The starting design is a nanobody (VHH) of 122 residues with no settled position on its target, an EthD domain-containing protein from Sphingomonadaceae. Every structure and outcome here is computed: a prediction of the interface, rather than an experiment, decides how each mutant fares.

Target sequence: MMFKVMWLMKRKAGTSMQDLIDYYESTHSVLGAKLFKENNFRPVKYMRKYLHPMGDPMSEGENSRETEPEYDVAMEMWFHSREDFDRLVEFASSEAVADMIIADERRFLDRERRAVFILEEHETHFG

Starting nanobody: QVQLQESGGGLVQAGGSLRLSCAASGNTLGIFRMGWYRQAPGKERELVAGIFSSGSTNYADSVKGRFTISRDNAKNTVYLQMNSLKPEDTAVYYCAVEELEYGGYRFRPSYWGQGTQVTVSS

Computed backbone of the complex, before any changes:
């Protein structure tokens, strides 16, 4: 069973969704992939899911209408095991790596508006 | 919120062994690092050993080669095997969950157990 983690993140104030996509895809994700390769980390997937808001007519209140979303991107990483994720966390928590990641994230993200989740999935199969 | 319960302390003669246990309960999914600290009377609390959820370990110089930290992920429990005990190891031993300091590079304790007394007689 895959171990899946999702980060929800908000873009830096004063930037557009396109600014977010451009920087994340051209620069930050490339930095991440390079760090993974150089340090023998092999996530099964590393995905950025950009969140374009729409209203939900089945909702009440604010959810029934398009509003400024709380987050702009859901980034997921998938691992073969919790232990693989834990090794990545340990690596990323070293001073040099942590400083590099934080500095780059500040160029395009609001680091105070983020959340992280371990995903527990339940699926209905239509057969 | 994490709750920690230590056990396994007691009185032992110098050269003896003890095994401490620390069981974590509550929201344990976010636990990445746990450690054992100790505090002797009149001294500051000091790190003895730490273990990352990946299995990586670190030890205070004073206990290297004598103490071994380990974990049982299924039970959310960490252990401290203490061998070749000396009177200077006498202290209250505390289990802790450690979190990364904001913007930093070091884990620091955020949740503590109530402690278990270890007394080593000569």
């Amino acid at each position: 069973m895959m171990f899946k983690v999702m980060w929800l993140m908000k873009r830096k104030a004063g930037t557009s969704m396109q600014d977010l996509i451009d920087y994340y895809e051209s620069t930050h994700s490339v930095l991440g992939a390079k760090l993974f390769k150089e340090n023998n980390f092999r996530p099964v997937k590393y995905m950025r899911k950009y969140l374009h808001p729409m209203g939900d007519p089945m909702s009440e209140g604010e959810n029934s209408r398009e509003t400024e979303p709380e987050y702009d991107v859901a980034m997921e990483m998938w691992f073969h095991s919790r232990e693989d994720f834990d090794r990545l966390v340990e690596f990323a928590s070293s001073e040099a790596v942590a400083d590099m990641i934080i500095a780059d994230e500040r160029r395009f993200l609001d680091r105070e508006r983020r959340a992280v989740f371990i995903l527990e999935e339940h699926e209905t199969h239509f057969g | 919120q994490v709750q920690l319960q230590e056990s396994g302390g007691g009185l032992v003669q110098a050269g003896g062994s003890l095994r401490l246990s620390c069981a974590a309960s509550g929201n344990t999914l976010g636990i990445f690092r746990m450690g054992w600290y100790r505090q002797a009377p009149g001294k500051e609390r000091e790190l003895v050993a730490g273990i990352f959820s990946s299995g990586s370990t670190n030890y205070a110089d004073s206990v290297k080669g004598r103490f071994t930290i380990s974990r049982d992920n299924a039970k959310n429990t960490v252990y401290l095997q203490m061998n070749s005990l000396k009177p200077e190891d006498t202290a209250v031993y505390y289990c802790a969950v450690e979190e990364l300091e904001y913007g930093g590079y070091r884990f620091r304790p955020s949740y503590w157990g109530q402690g278990t007394q270890v007394t080593v007689s000569s």

Numbering is sequential along each chain and follows no antibody scheme. All substitutions are in the nanobody, and each mutant is compared with the baseline, the best design so far.

## Mutant 1: F52->V

Q: What does F52->V do in CDR2?

A: It is expected to reduce affinity. Valine stays hydrophobic but gives up the ring's broad surface. That may be the cost, though neither version is placed reliably enough to identify a lost contact.

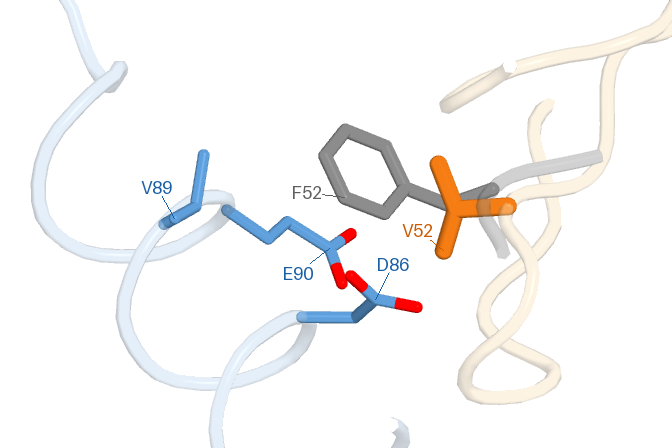
F52->V with target D86, V89 and E90, showing the old side chain in gray, the new one in orange and target residues in blue. The close-ups each come from a single predicted structure, whose polar contacts are dashed; the discussion ignores those that don't recur across predictions.

## Mutant 2: S54->K

Q: How does S54->K, also in CDR2, fare?

A: Predicted binding is reduced. A small hydroxyl side chain becomes long and positively charged, but with both poses uncertain, contacts cannot explain the result.

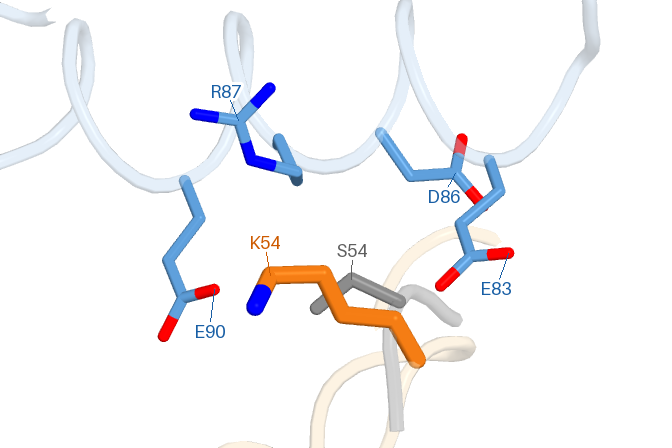
S54->K with target E83, D86, R87 and E90.

## Mutant 3: F32->Y + Y105->K

Q: What comes of F32->Y + Y105->K?

A: The pair lowers predicted affinity. CDR1 gains a hydroxyl while CDR3 trades a ring for a charge. No dependable pose emerges, and either substitution could be responsible.

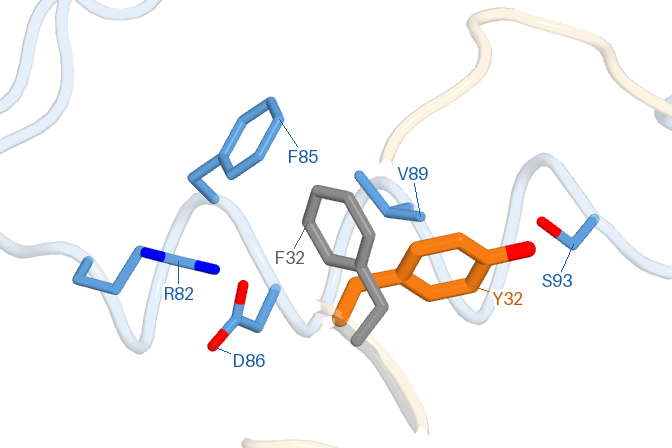
F32->Y with target R82, F85, D86, V89 and S93.

## Mutant 4: F107->Y

Q: Does F107->Y in CDR3 make a difference?

A: Yes, predicted binding is reduced. The only addition is a hydroxyl, which can be costly to bury, although the unsettled pose leaves its surroundings unknown.

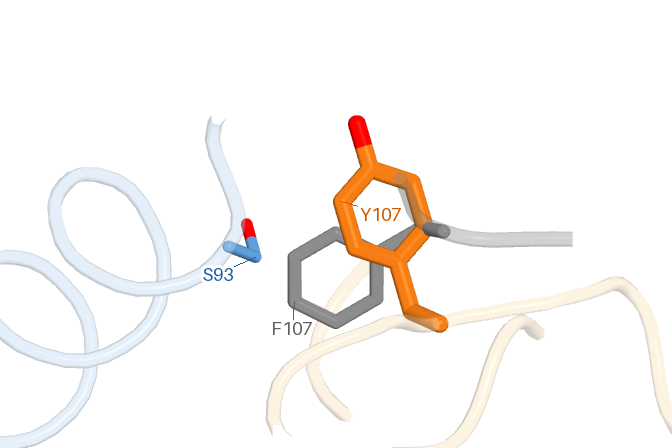
F107->Y with target S93, the baseline overlaid on the mutant's pose.

## Mutant 5: S54->N + L100->Q

Q: What happens with S54->N + L100->Q?

A: Affinity is expected to fall. Both positions become polar amides, and CDR3 loses a hydrophobic side chain. The placement remains doubtful, and the two effects cannot be separated.

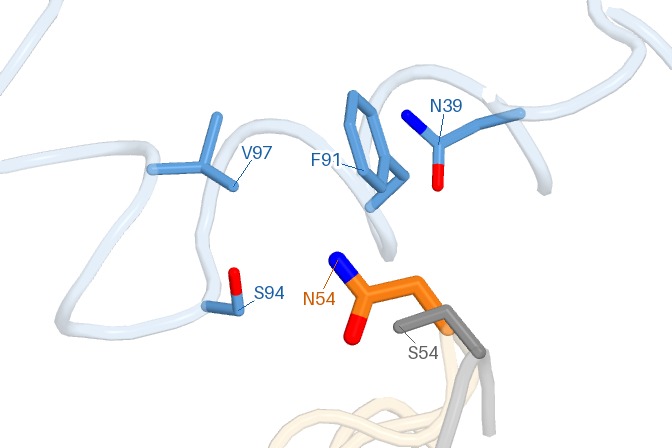
S54->N with target N39, F91, S94 and V97, the baseline overlaid on the mutant's pose.

## Mutant 6: L29->F

Q: How does CDR1 respond to L29->F?

A: Predicted binding is essentially unchanged, so leucine stays. The larger hydrophobic residue seems tolerated, but it does not settle the nanobody onto a site.

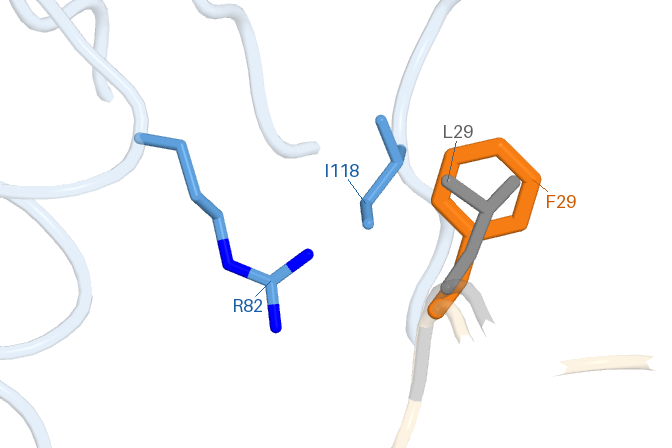
L29->F with target R82 and I118.

## Mutant 7: F52->L

Q: What about F52->L?

A: This substitution is expected to reduce affinity. Leucine is closer to phenylalanine in size than valine is, yet both fall short. That suggests the flat ring matters, though there are no reliable contacts to confirm it.

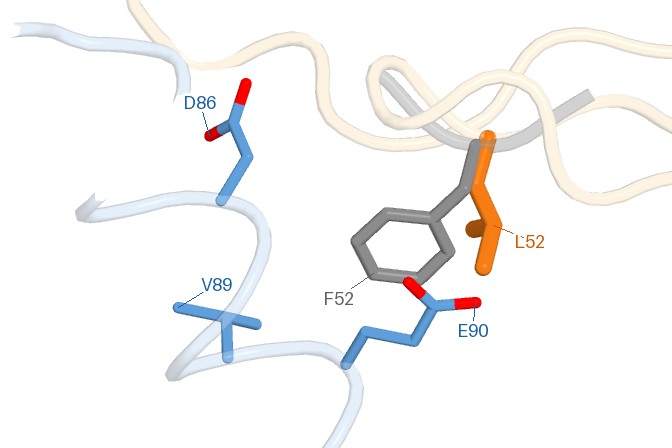
F52->L with target D86, V89 and E90.

## Mutant 8: I31->D

Q: What is the effect of I31->D in CDR1?

A: Predicted binding is reduced. A branched hydrocarbon gives way to a negative charge. Without a trustworthy pose, it is unclear whether the loop or the interface suffers.

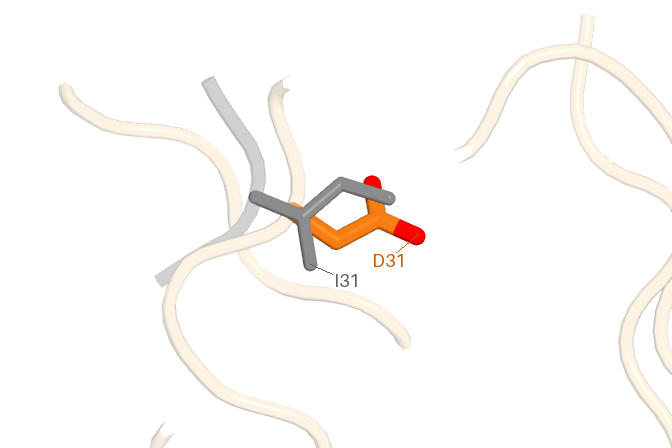
I31->D, with no target residue near enough to show.

## Mutant 9: L29->T + Y102->F

Q: How does L29->T + Y102->F compare?

A: Predicted affinity holds about level, and neither substitution is kept. CDR1 gains a hydroxyl and CDR3 loses one, while the placement stays unresolved.

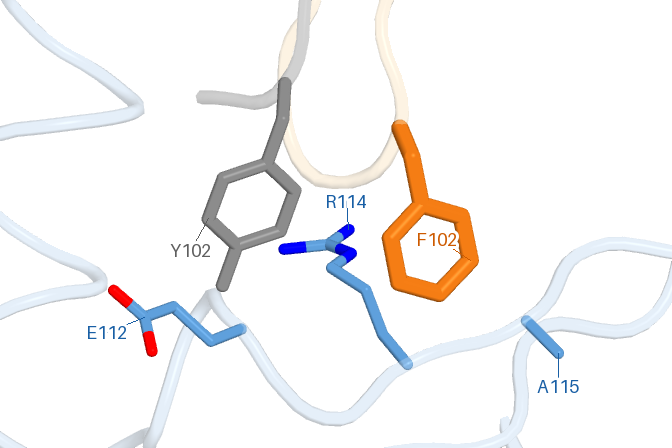
Y102->F with target E112, R114 and A115, the baseline overlaid on the mutant's pose.

## Mutant 10: F32->S + F52->W

Q: What follows from F32->S + F52->W?

A: Weaker binding is predicted. One ring disappears and the other grows. Either could be unfavorable, and the pose is too uncertain to tell which.

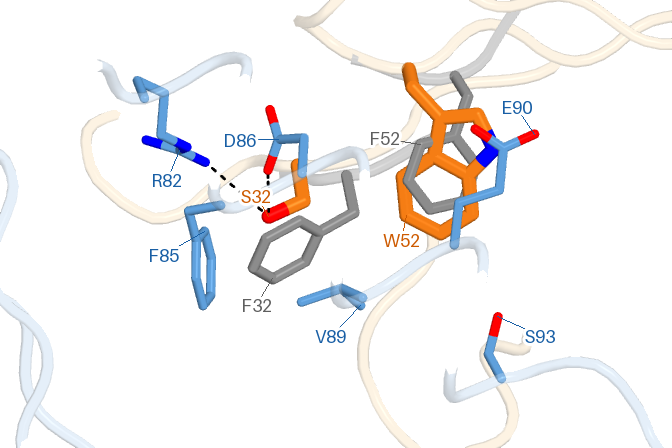
F32->S + F52->W with target R82, F85, D86, V89, E90 and S93.

## Mutant 11: S54->I + Y105->T

Q: Where does S54->I + Y105->T lead?

A: Predicted binding is about the same, and the pair is not kept. This mutant does have a definable pose, however. Its I54 rests against target D86, R87 and E90, while its T105 only grazes target S93, A98 and I102.

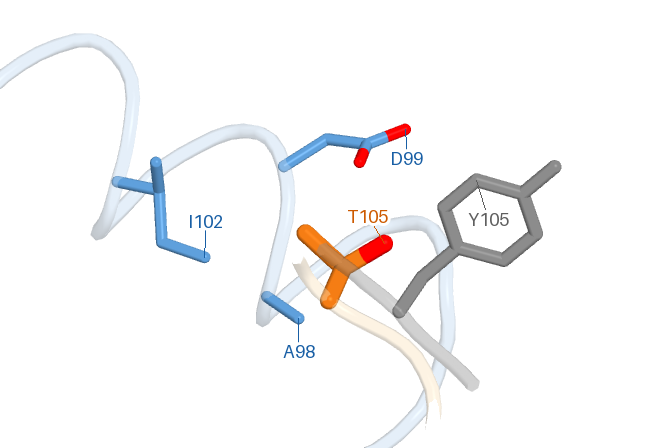
Y105->T with target A98, D99 and I102, the baseline overlaid on the mutant's pose.

## Mutant 12: F32->I + G104->N

Q: What does F32->I + G104->N do?

A: It is expected to reduce affinity, leaving the starting design as the baseline. CDR1 loses a ring and CDR3 a flexible glycine, with no firm placement to show which matters.

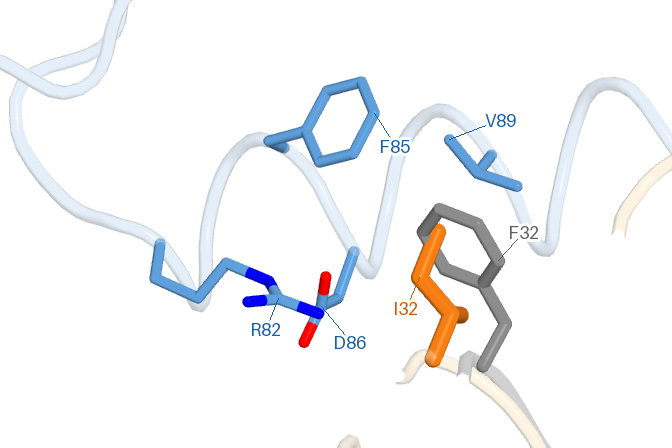
F32->I with target R82, F85, D86 and V89.

## Mutant 13: S54->T

Q: How does S54->T fare?

A: Predicted binding is greatly improved, and this becomes the baseline. Where the serine version has no settled pose, T54 lies against D86, R87 and E90 on a target helix and hydrogen-bonds to E90.

Threonine branches close to the backbone, like isoleucine, but retains serine's hydroxyl. That combination of compact packing and hydrogen bonding probably suits this polar surface. Lysine, asparagine and isoleucine each lack the branch, the hydroxyl or both.

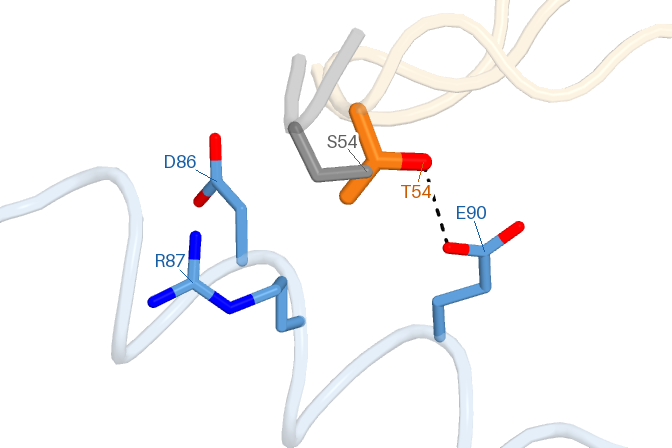
S54->T with target D86, R87 and E90.

## Mutant 14: Y105->H + F107->L

Q: With T54 in place, what does Y105->H + F107->L do?

A: The pair is expected to enhance affinity, and both are carried forward. The nanobody's Y105 contacts target A98, I101, I102 and E105, with a hydrogen bond to that glutamate. Histidine keeps the bond but packs against only A98 and I101. At 107, leucine meets target S93 just as phenylalanine does.

Smaller side chains may let CDR3 sit more comfortably, but the contacts show no obvious gain, and neither substitution can take the credit alone.

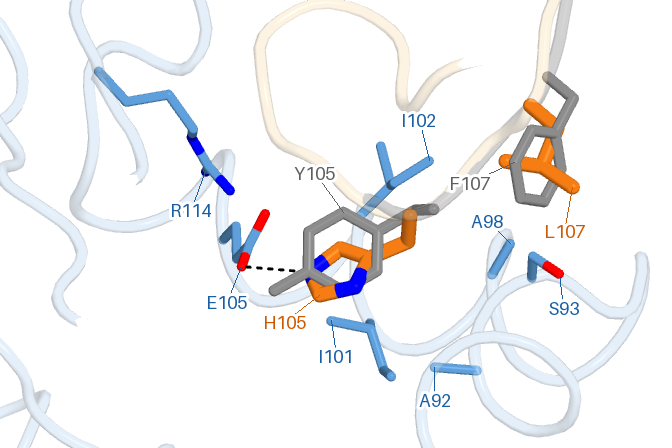
Y105->H + F107->L with target A92, S93, A98, I101, I102, E105 and R114.

## Mutant 15: F32->I + S56->P

Q: What happens with F32->I + S56->P?

A: Predicted binding is sharply reduced, so the baseline stands. F32 spans target F85, D86 and V89, whereas isoleucine reaches only V89. Proline at 56 touches target E90 but cannot make serine's hydrogen bond to it, and T54 also loses its packing against E90.

The nanobody's I31 gains a backbone hydrogen bond to target R82, apparently too little to compensate. Both substitutions plausibly loosen the hold on this helix.

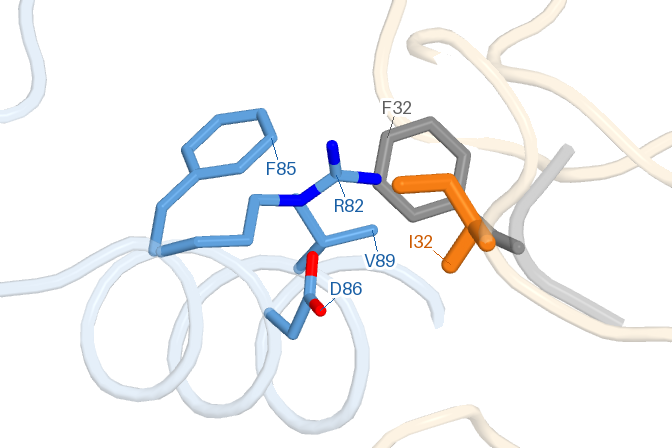
F32->I with target R82, F85, D86 and V89.

## Mutant 16: Y102->H + H105->F

Q: How does CDR3 respond to Y102->H + H105->F?

A: Predicted binding is improved, and both join the baseline. Y102 only brushes target R111, E112 and R114. Histidine packs against E112, hydrogen-bonds to it and makes a backbone hydrogen bond with R114. At 105, phenylalanine gives up histidine's contacts with target A98, I101 and E105 and settles against W7, V89 and A92.

A likely reading is that a compact polar ring suits the charged loop while a nonpolar ring suits the hydrophobic patch. Their separate contributions are unknown.

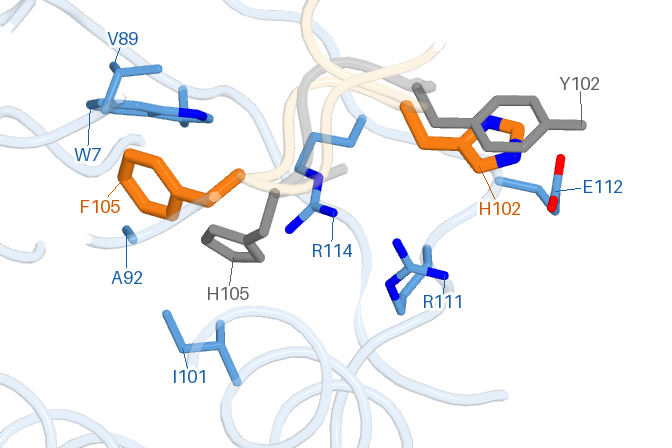
Y102->H + H105->F with target W7, V89, A92, I101, R111, E112 and R114.

## Mutant 17: R108->K

Q: What is the effect of R108->K in CDR3?

A: Predicted affinity hardly moves, and arginine stays. Both residues are positive and neither touches the target consistently, which may explain the indifference. H102 loses its packing against target E112 without an evident cost.

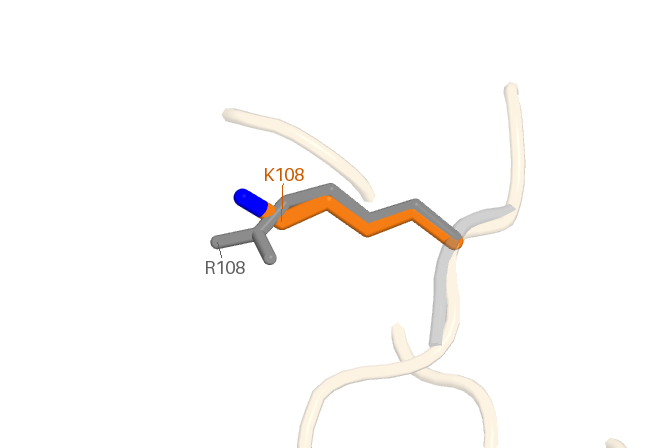
R108->K, with no target residue near enough to show.

## Mutant 18: S53->K

Q: What does S53->K do in CDR2?

A: It leaves predicted binding roughly unchanged and is not kept. Serine hydrogen-bonds to target D86. Lysine instead packs against D86 and brings its charge near the target's positive R82. F32 also loses its packing against target D86, and F52 against target V89. These changes look unfavorable, so the contacts do not explain the even result.

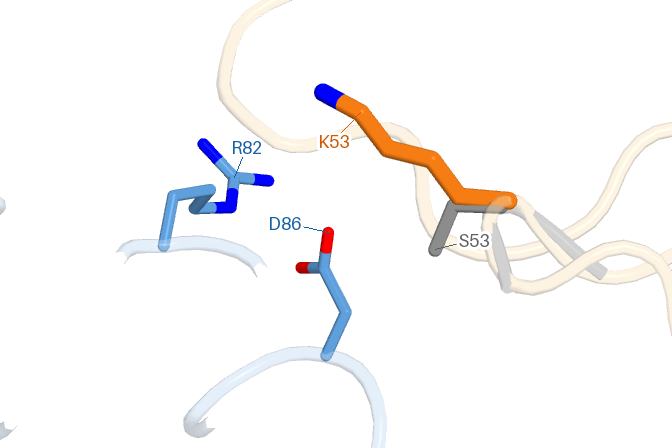
S53->K with target R82 and D86.

## What this target wants

The best design is mutant 16, which differs from the start by S54->T + Y102->H + Y105->F + F107->L. Its predicted binding is far better, and its interface is modelled with confidence.

Final nanobody: QVQLQESGGGLVQAGGSLRLSCAASGNTLGIFRMGWYRQAPGKERELVAGIFSTGSTNYADSVKGRFTISRDNAKNTVYLQMNSLKPEDTAVYYCAVEELEHGGFRLRPSYWGQGTQVTVSS

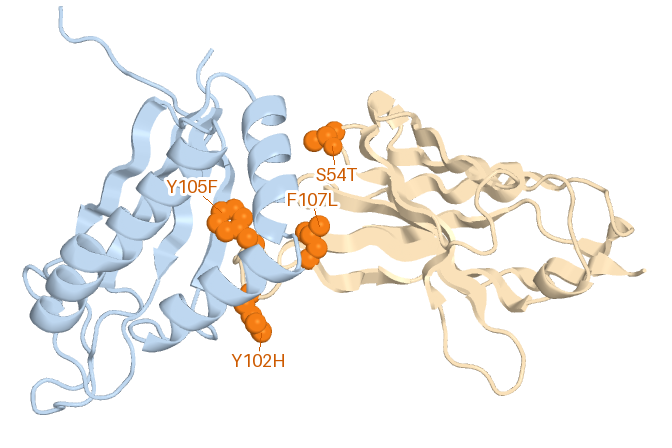
The final complex, with the target pale blue, the nanobody pale orange and side chains that differ from the start as orange spheres.

The predictions favor a binder that grips the target's helical stretch from R82 to S93 with small hydroxyl side chains and aromatic rings. In CDR2, S53 hydrogen-bonds to target D86, while T54 and S56 bond to target E90. Threonine at 54 is the one substitution that brings a large predicted gain by itself. Alongside, F32 covers target F85, D86 and V89, and F52 covers V89 and E90. L29 adds packing against target I118 and a backbone hydrogen bond to R82, though its side chain appears replaceable.

In CDR3, paired substitutions point to a small polar ring at 102 for target E112, a nonpolar ring at 105 for target W7, V89 and A92, and leucine at 107 beside target S93. The unchanged G103 makes a backbone hydrogen bond to target W7, and R106 forms a salt bridge with target D99 while resting on I102.

The predictions argue against valine or leucine at 52, lysine at 54, aspartate at 31 and tyrosine at 107, although those comparisons rest on uncertain poses. They also favor keeping F32: every mutant that replaces it fares worse, though each carries a second substitution.